Minibinder variants against a DUF2267 domain-containing protein

The target is a DUF2267 domain-containing protein from Marinobacter.

Target sequence: MQSSINIVDHNIKTINTWLNDISNELDGIGEEEAWARLKAVLQTLRDRITVTEAADFAAQLPIIVRGLYFEGWHPAETPHKWRDRADYMDAFNHKLEGEANGEETLKAVLRVLDRHLDSNELIQIKEMHPKELWDLWPQ

Starting binder sequence: SEENLKSLITFIILIAITFAIIRSQFEKAIKKSKSKEGKEKLRRQEATVLKINMKEDIKELEELIKKMQ

This is the structural model for those sequences.
Amino acid sequence: MQSSINIVDHNIKTINTWLNDISNELDGIGEEEAWARLKAVLQTLRDRITVTEAADFAAQLPIIVRGLYFEGWHPAETPHKWRDRADYMDAFNHKLEGEANGEETLKAVLRVLDRHLDSNELIQIKEMHPKELWDLWPQ
Amino acid sequence: SEENLKSLITFIILIAITFAIIRSQFEKAIKKSKSKEGKEKLRRQEATVLKINMKEDIKELEELIKKMQ
């Protein structure tokens, strides 16, 4: 293995790993479906937190994923003040593009993110959510 | 090396695309804002978002340039 750093190859490998992990967590769903679910989760997190918090989280994402994360962002409308678990899950389910168990999907993607991101970053995002939602995150 | 140069160029292009997306979203928000104060807040927020994300991108660019030396 040569020490050549190829950021494009690294980003592609990272994305493929995340999508494969999501697929495995959700009964072998296809790559396109895994992508849609990753998108929905990232954008739901983005919309629940302040502009500065969203920027801090984005800085930890691979460059290719950051474009997806910021697509369709309405920063003047954030943070969205979803009052309880039902409101939060309604917002997430609205972003899903396919048939899915929303809560199972959210938990699965968060487990995958927890495996690949700095755990301190994900914990910071978790703590910006109401405590009644904290069981959605892995321990 | 040629691989490192291609990687550097591609990374710069991805950064530019990401900045364009961020700027597009903030331009839309600024256009909708009805007050001078609201527009100024959004411009400050845009600058903050770009600065935070550029900081990480600069670190990666410095590592790539180091390897090319």
């Amino acid at each position: 293995m040569q020490s050549s750093i190829n950021i494009v190859d690294h980003n592609i490998k990272t994305i493929n790993t995340w999508l494969n992990d999501i697929s495995n967590e959700l009964d072998g769903i296809g790559e396109e479906e895994a992508w849609a679910r990753l998108k929905a989760v990232l954008q739901t997190l983005r919309d629940r937190i302040t502009v500065t918090e969203a920027a801090d989280f984005a800085a930890q994402l691979p460059i290719i994923v950051r474009g997806l994360y910021f697509e369709g962002w309405h920063p003047a409308e954030t943070p969205h003040k979803w009052r309880d678990r039902a409101d939060y899950m309604d917002a997430f389910n609205h972003k899903l593009e396919g048939e899915a168990n929303g809560e199972e999907t959210l938990k699965a993607v968060l487990r995958v993110l927890d495996r690949h991101l700095d755990s301190n970053e994900l914990i910071q995002i978790k703590e910006m959510h109401p405590k009644e939602l904290w069981d959605l995150w892995p321990q | 090396s040629e691989e490192n140069l291609k990687s550097l160029i591609t990374f710069i292009i991805l950064i530019a695309i990401t900045f364009a997306i961020i700027r597009s979203q903030f331009e839309k928000a600024i256009k909708k804002s009805k007050s001078k104060e609201g527009k100024e807040k959004l411009r400050r927020q845009e600058a903050t978002v770009l600065k935070i994300n550029m900081k990480e991108d600069i670190k990666e660019l410095e590592e790539l340039i180091k390897k090319m030396q």

All structures and binding effects described here are computed predictions, not measurements.

1. With the edit A29L, the starting binder is predicted to bind the target much less strongly. A29, on binder helix 1, only grazes target P75 and A76, and the leucine candidate cannot be placed reliably on the target. A larger side chain may not fit easily here. The starting design remains the parent.

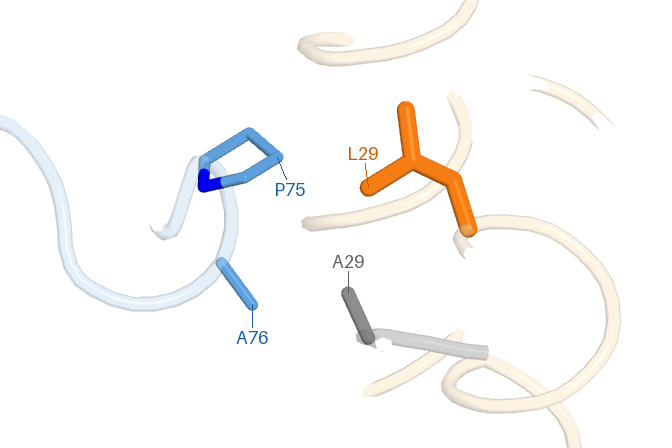
A29L, laid onto the parent's pose near target P75 and A76, with the old side chain gray, the new one orange and target residues blue. Dashes in these pictures mark polar contacts in a single prediction; only those that persist from model to model count as bonds in the text.

2. The Q25E candidate is modelled to be about as good a binder as the parent. Binder Q25 rests against target G72 and hydrogen-bonds to the backbone of target W73. Glutamate touches both and bonds to the G72 backbone instead. Similar size and a comparable contact may explain the even result. The edit is not kept.

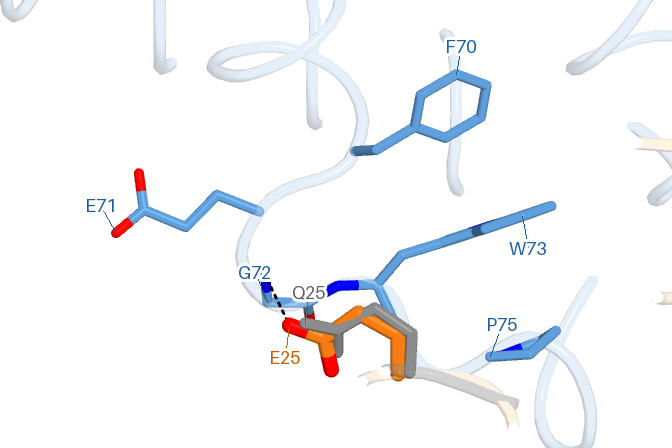
Q25E with target F70, E71, G72, W73 and P75.

3. The binder with N4D is expected to roughly match the parent. Near the start of helix 1, binder N4 hydrogen-bonds to target S4, whereas aspartate lies against target I5. The exchange suggests that this particular hydrogen bond is dispensable. The parent stays as it is.

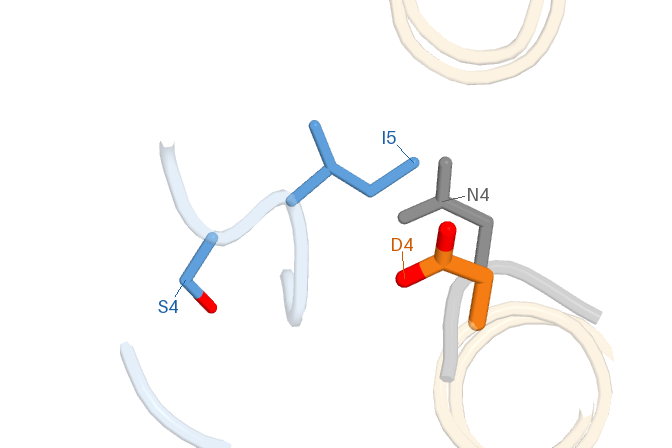
N4D beside target S4 and I5.

4. According to the prediction, the E60F candidate binds much as the parent does. E60, on binder helix 2, packs against target I7, which the phenylalanine hardly reaches. Hydrogen bonds also disappear from binder S7 to the target I7 backbone, binder Q25 to the target W73 backbone, and binder N53 to target R66. The contacts do not explain why these losses cost so little. The edit is dropped.

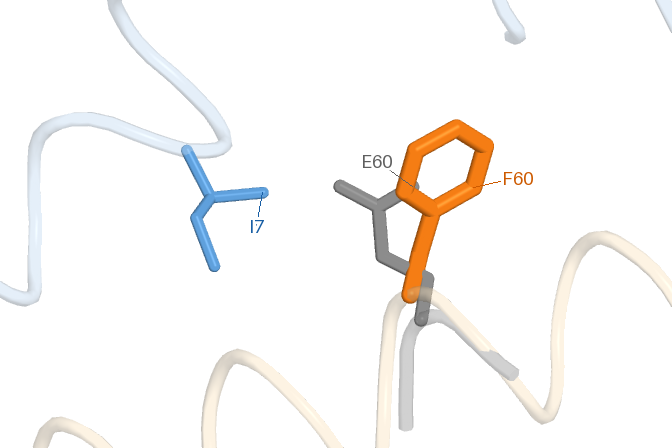
E60F beside target I7.

5. If the parent is edited by Q25W, its predicted binding is much weaker. Binder Q25 sits against target G72 and bonds to the backbone of target W73, but tryptophan yields no trustworthy bound arrangement. Since the similarly sized glutamate is tolerated, the likely problem is a bulky ring so close to the target's main chain. The parent is unchanged.

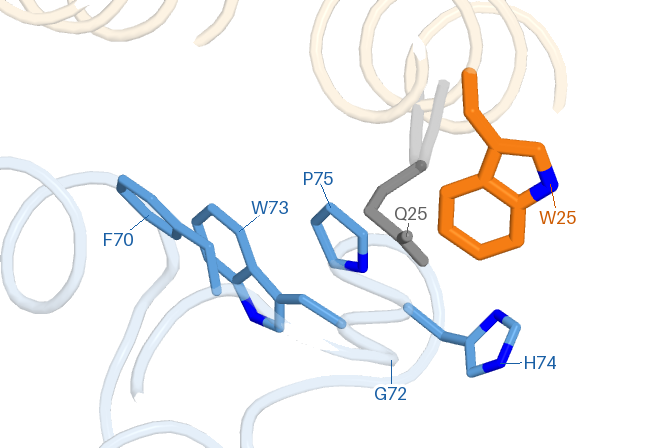
Q25W with target F70, G72, W73, H74 and P75.

6. The D57R candidate is computed to be a far worse binder than the parent. D57, on binder helix 2, forms a salt bridge with target R66. With arginine, the complex is too uncertain for contacts to be read. Reversing the charge presumably turns an attraction into a repulsion between two arginines, and it adds bulk as well. The aspartate stays.

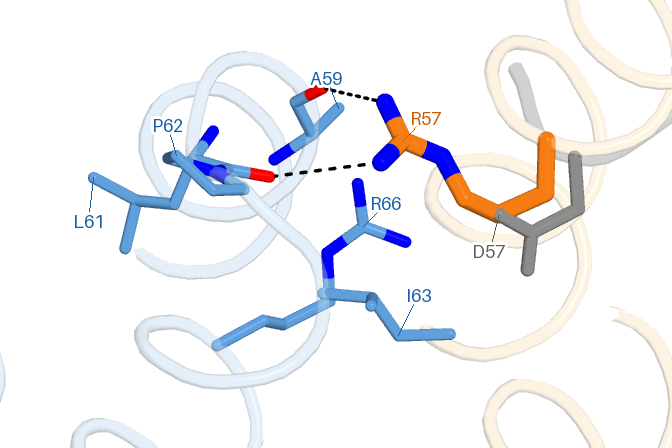
D57R with target A59, L61, P62, I63 and R66.

7. The binder with N53W about equals the parent in predicted binding. N53, on binder helix 2, hydrogen-bonds to target R66. Tryptophan instead bonds to the backbone of target A55 and covers target A55, A58, A59, R66 and F70. Helix 1 contacts shift too: binder I22 gains target W73, binder I21 loses target G67, and binder Q25 leaves target G72 and moves its backbone hydrogen bond from target W73 to F70. That rearrangement may offset the added packing. The edit is not carried forward.

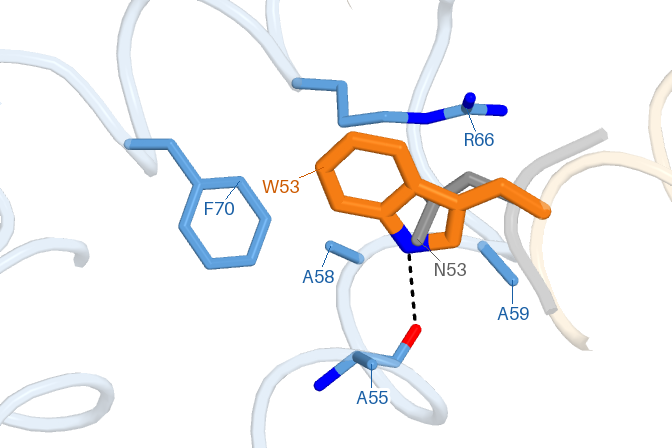
N53W with target A55, A58, A59, R66 and F70.

8. By the prediction, the Q25A candidate binds the target far better than the parent. The binder gives up glutamine's contact with target G72 and its hydrogen bond to the target W73 backbone, and sets a methyl group against W73. With glutamate neutral and tryptophan very harmful, this looks like a tight spot where a small side chain lets the helix settle, which may be worth more than a hydrogen bond. Q25A becomes the parent.

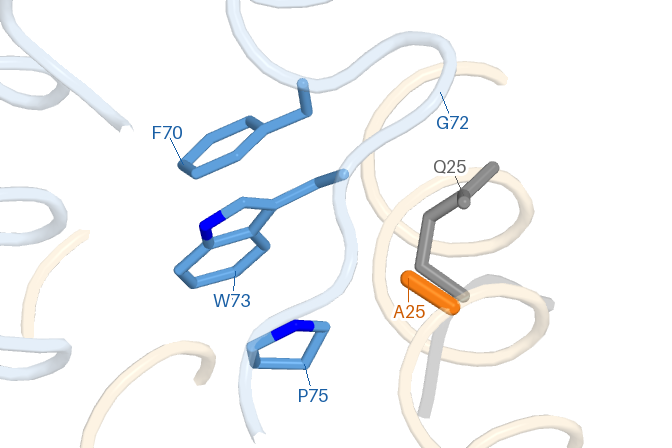
Q25A with target F70, G72, W73 and P75.

9. Edited by F11Y, the new parent is expected to bind about as strongly as before. F11, on binder helix 1, lies against target I7 and I63, and tyrosine keeps both contacts. Its added hydroxyl gains no hydrogen bond to the target, which is consistent with the lack of change. The edit is set aside.

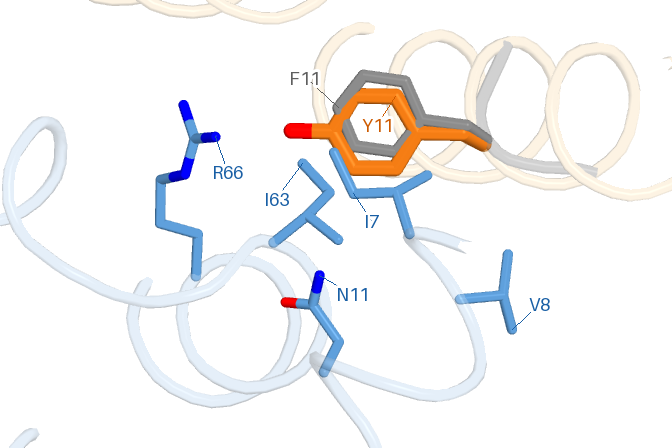
F11Y with target I7, V8, N11, I63 and R66.

10. The L14M candidate is, as modelled, roughly as good a binder as the parent. L14, on binder helix 1, touches target I63, while methionine reaches both I63 and I64. Binder N53 also gains contact with target F70 and a hydrogen bond to the target A55 backbone. These additions bring no clear benefit, and either hydrophobic side chain seems to suit the target's isoleucines. Leucine is retained.

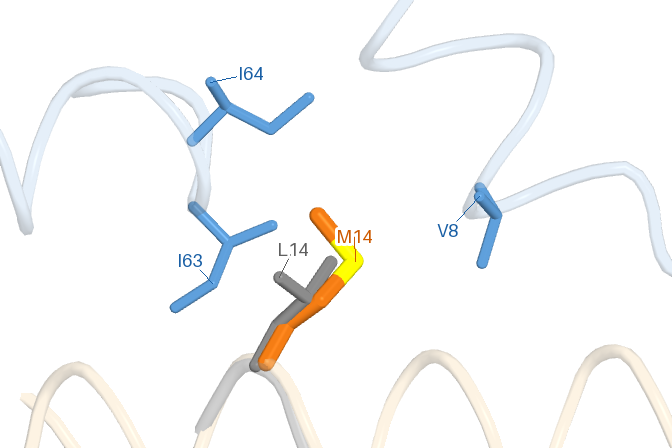
L14M near target V8, I63 and I64.

11. The binder with F26V is predicted to underperform the parent by a wide margin. F26, on binder helix 1, packs against target W73 and P75, but the shorter valine scarcely meets either. A new contact between binder A29 and target P75 does not compensate. The broad aromatic ring probably buries tryptophan and proline surface that valine cannot reach, so a smaller side chain has opposite effects at neighbouring binder positions 25 and 26. The parent stands.

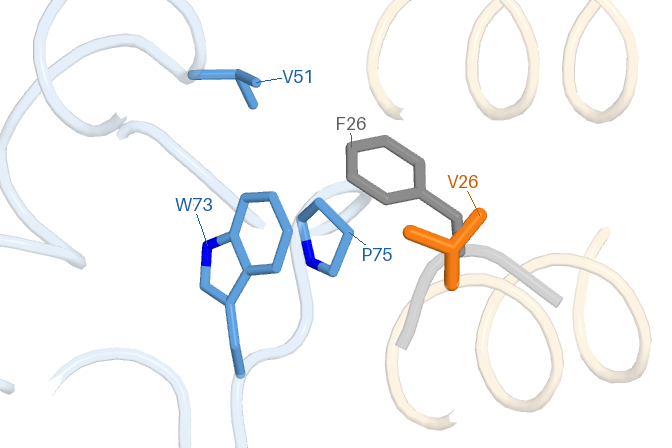
F26V near target V51, W73 and P75.

12. According to the prediction, the N53I candidate binds the target better than the parent. The binder trades asparagine's hydrogen bond to target R66 for nonpolar contact with target A58 and F70. This patch appears to favor a hydrophobic side chain of moderate size, since the much larger tryptophan brings no gain in the earlier parent. The parent is now Q25A/N53I.

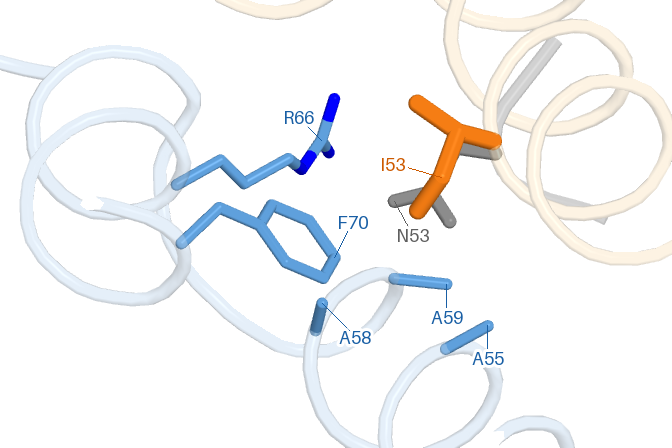
N53I with target A55, A58, A59, R66 and F70.

13. If this parent takes the edit S7W, its computed binding stays about the same. S7, early in binder helix 1, hydrogen-bonds to target N6 in this parent, while tryptophan leans on target V8. A polar contact seems to be exchanged for a nonpolar one of similar value, at a position with room to spare. Serine is kept.

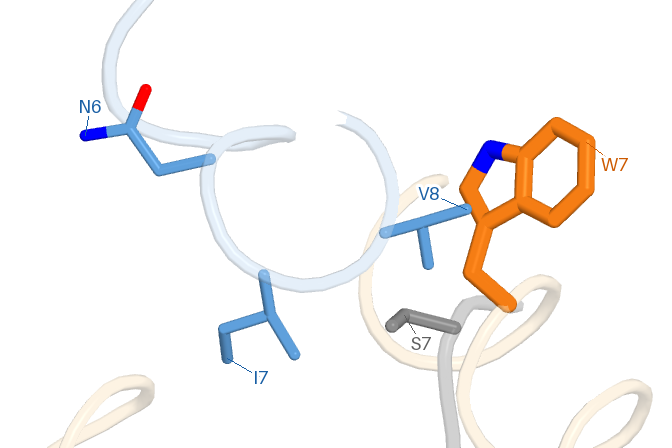
S7W beside target N6, I7 and V8.

14. The K67Q candidate is predicted to be a binder on a par with the parent. K67, near the end of binder helix 2, rests on target I5, and glutamine only brushes target S4, I5 and I7. Neither the lysine's charge nor its packing appears to matter much. The edit is not adopted.

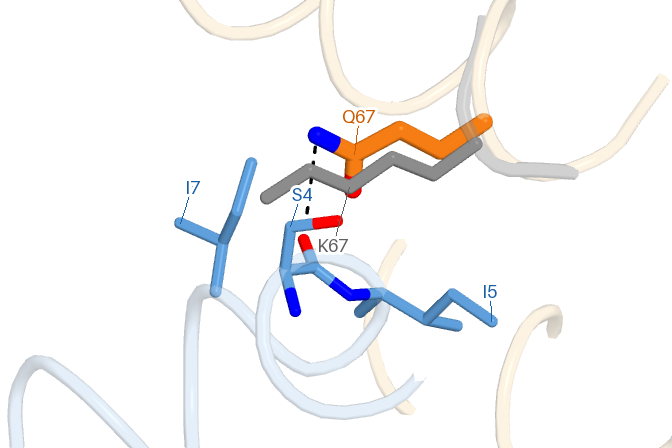
K67Q beside target S4, I5 and I7.

15. The binder with F11Q is expected to outbind the parent. Phenylalanine's packing against target I7 and I63 gives way to a hydrogen bond from glutamine to target N11. Binder L14 gains contact with target N11 and I64, and binder I15 with target I63, while binder L64 loses target I7. A flexible amide may both pair with the asparagine and let its helix neighbours fit more closely than phenylalanine or tyrosine allows. The parent becomes F11Q/Q25A/N53I.

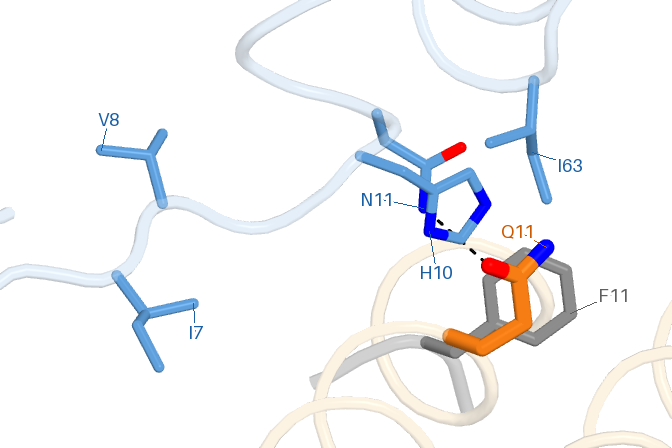
F11Q with target I7, V8, H10, N11 and I63.

16. In the prediction, the A29Y candidate binds the target worse than the parent. Binder A29 makes only glancing contact with target P75 and A76. Tyrosine hydrogen-bonds to target H74 and E77 and packs against H74 and A76, so the contacts alone do not explain the loss. Together with A29L, the result suggests that bulk here disturbs the seating of the helix. Alanine stays.

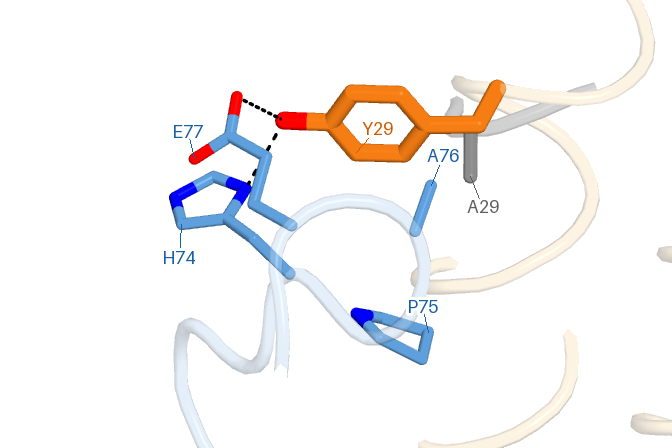
A29Y with target H74, P75, A76 and E77.

17. With the edit E60D, the binder is modelled to hold the target about as strongly as the parent does. In this parent, binder E60 forms a salt bridge with target R66, whereas the shorter aspartate has no consistent partner on the target. That bridge seems to add little, perhaps because binder D57 also pairs with the arginine. The parent is unchanged.

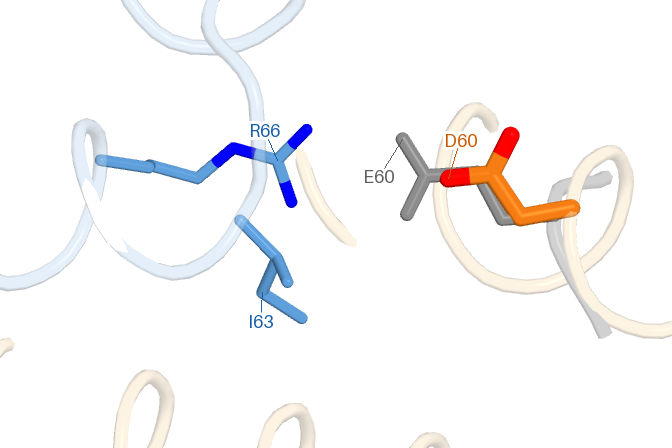
E60D near target I63 and R66.

18. The L14E candidate is computed to be a far worse binder than the parent. Binder L14 fits against target N11, I63 and I64, of which glutamate keeps only I63. Binder Q11 also loses its hydrogen bond to target N11, and binder I15 its contact with target I63. Since methionine is tolerated, the likely cost is placing a charged, strongly hydrated group against nonpolar isoleucines. The edit is rejected.

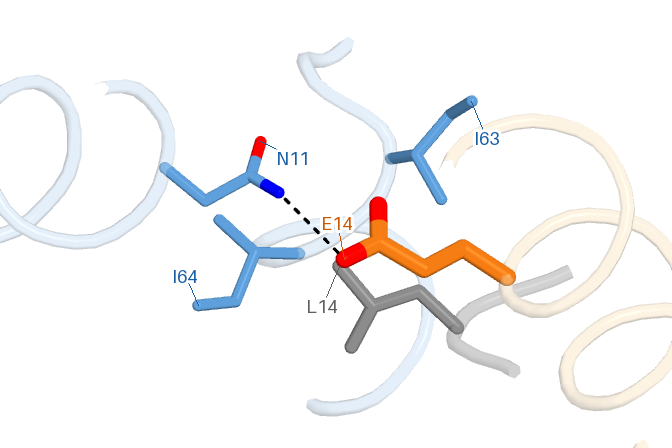
L14E near target N11, I63 and I64.

The best design overall is F11Q/Q25A/N53I. It is predicted to bind far better than the starting binder, and its interface is modelled with confidence.

Final binder sequence: SEENLKSLITQIILIAITFAIIRSAFEKAIKKSKSKEGKEKLRRQEATVLKIIMKEDIKELEELIKKMQ

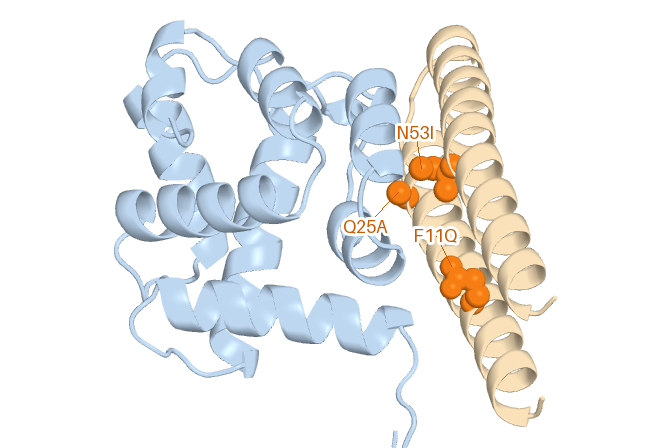
The whole final complex, with the target pale blue, the binder pale orange and the side chains that differ from the start as orange spheres.

Against this target, the predictions favor two helices presenting a mostly nonpolar face with closely matched side-chain sizes. On binder helix 1, they favor leucine or methionine at position 14 against target I63 and I64, and a large side chain such as phenylalanine at 26 against target W73 and P75. Nearby binder positions 25 and 29 do best with alanine among the residues tried. On binder helix 2, position 53 prefers a medium-sized hydrophobic residue, isoleucine, against target A58 and F70. Binder I21, I22, V49 and I52 extend this face in the model, though no edit tests them.

Two polar contacts are also favored: glutamine at binder position 11 hydrogen-bonding to target N11, and aspartate at binder position 57 pairing with target R66. Binder positions 4, 7, 60 and 67 tolerate the edits tried and appear to contribute less.

The predictions argue against bulk at binder positions 25 and 29, a short side chain at 26, a negative charge at 14 and a positive charge at 57. They tend to reward a close fit, while extra hydrogen bonds or packing contacts alone do not reliably improve predicted binding.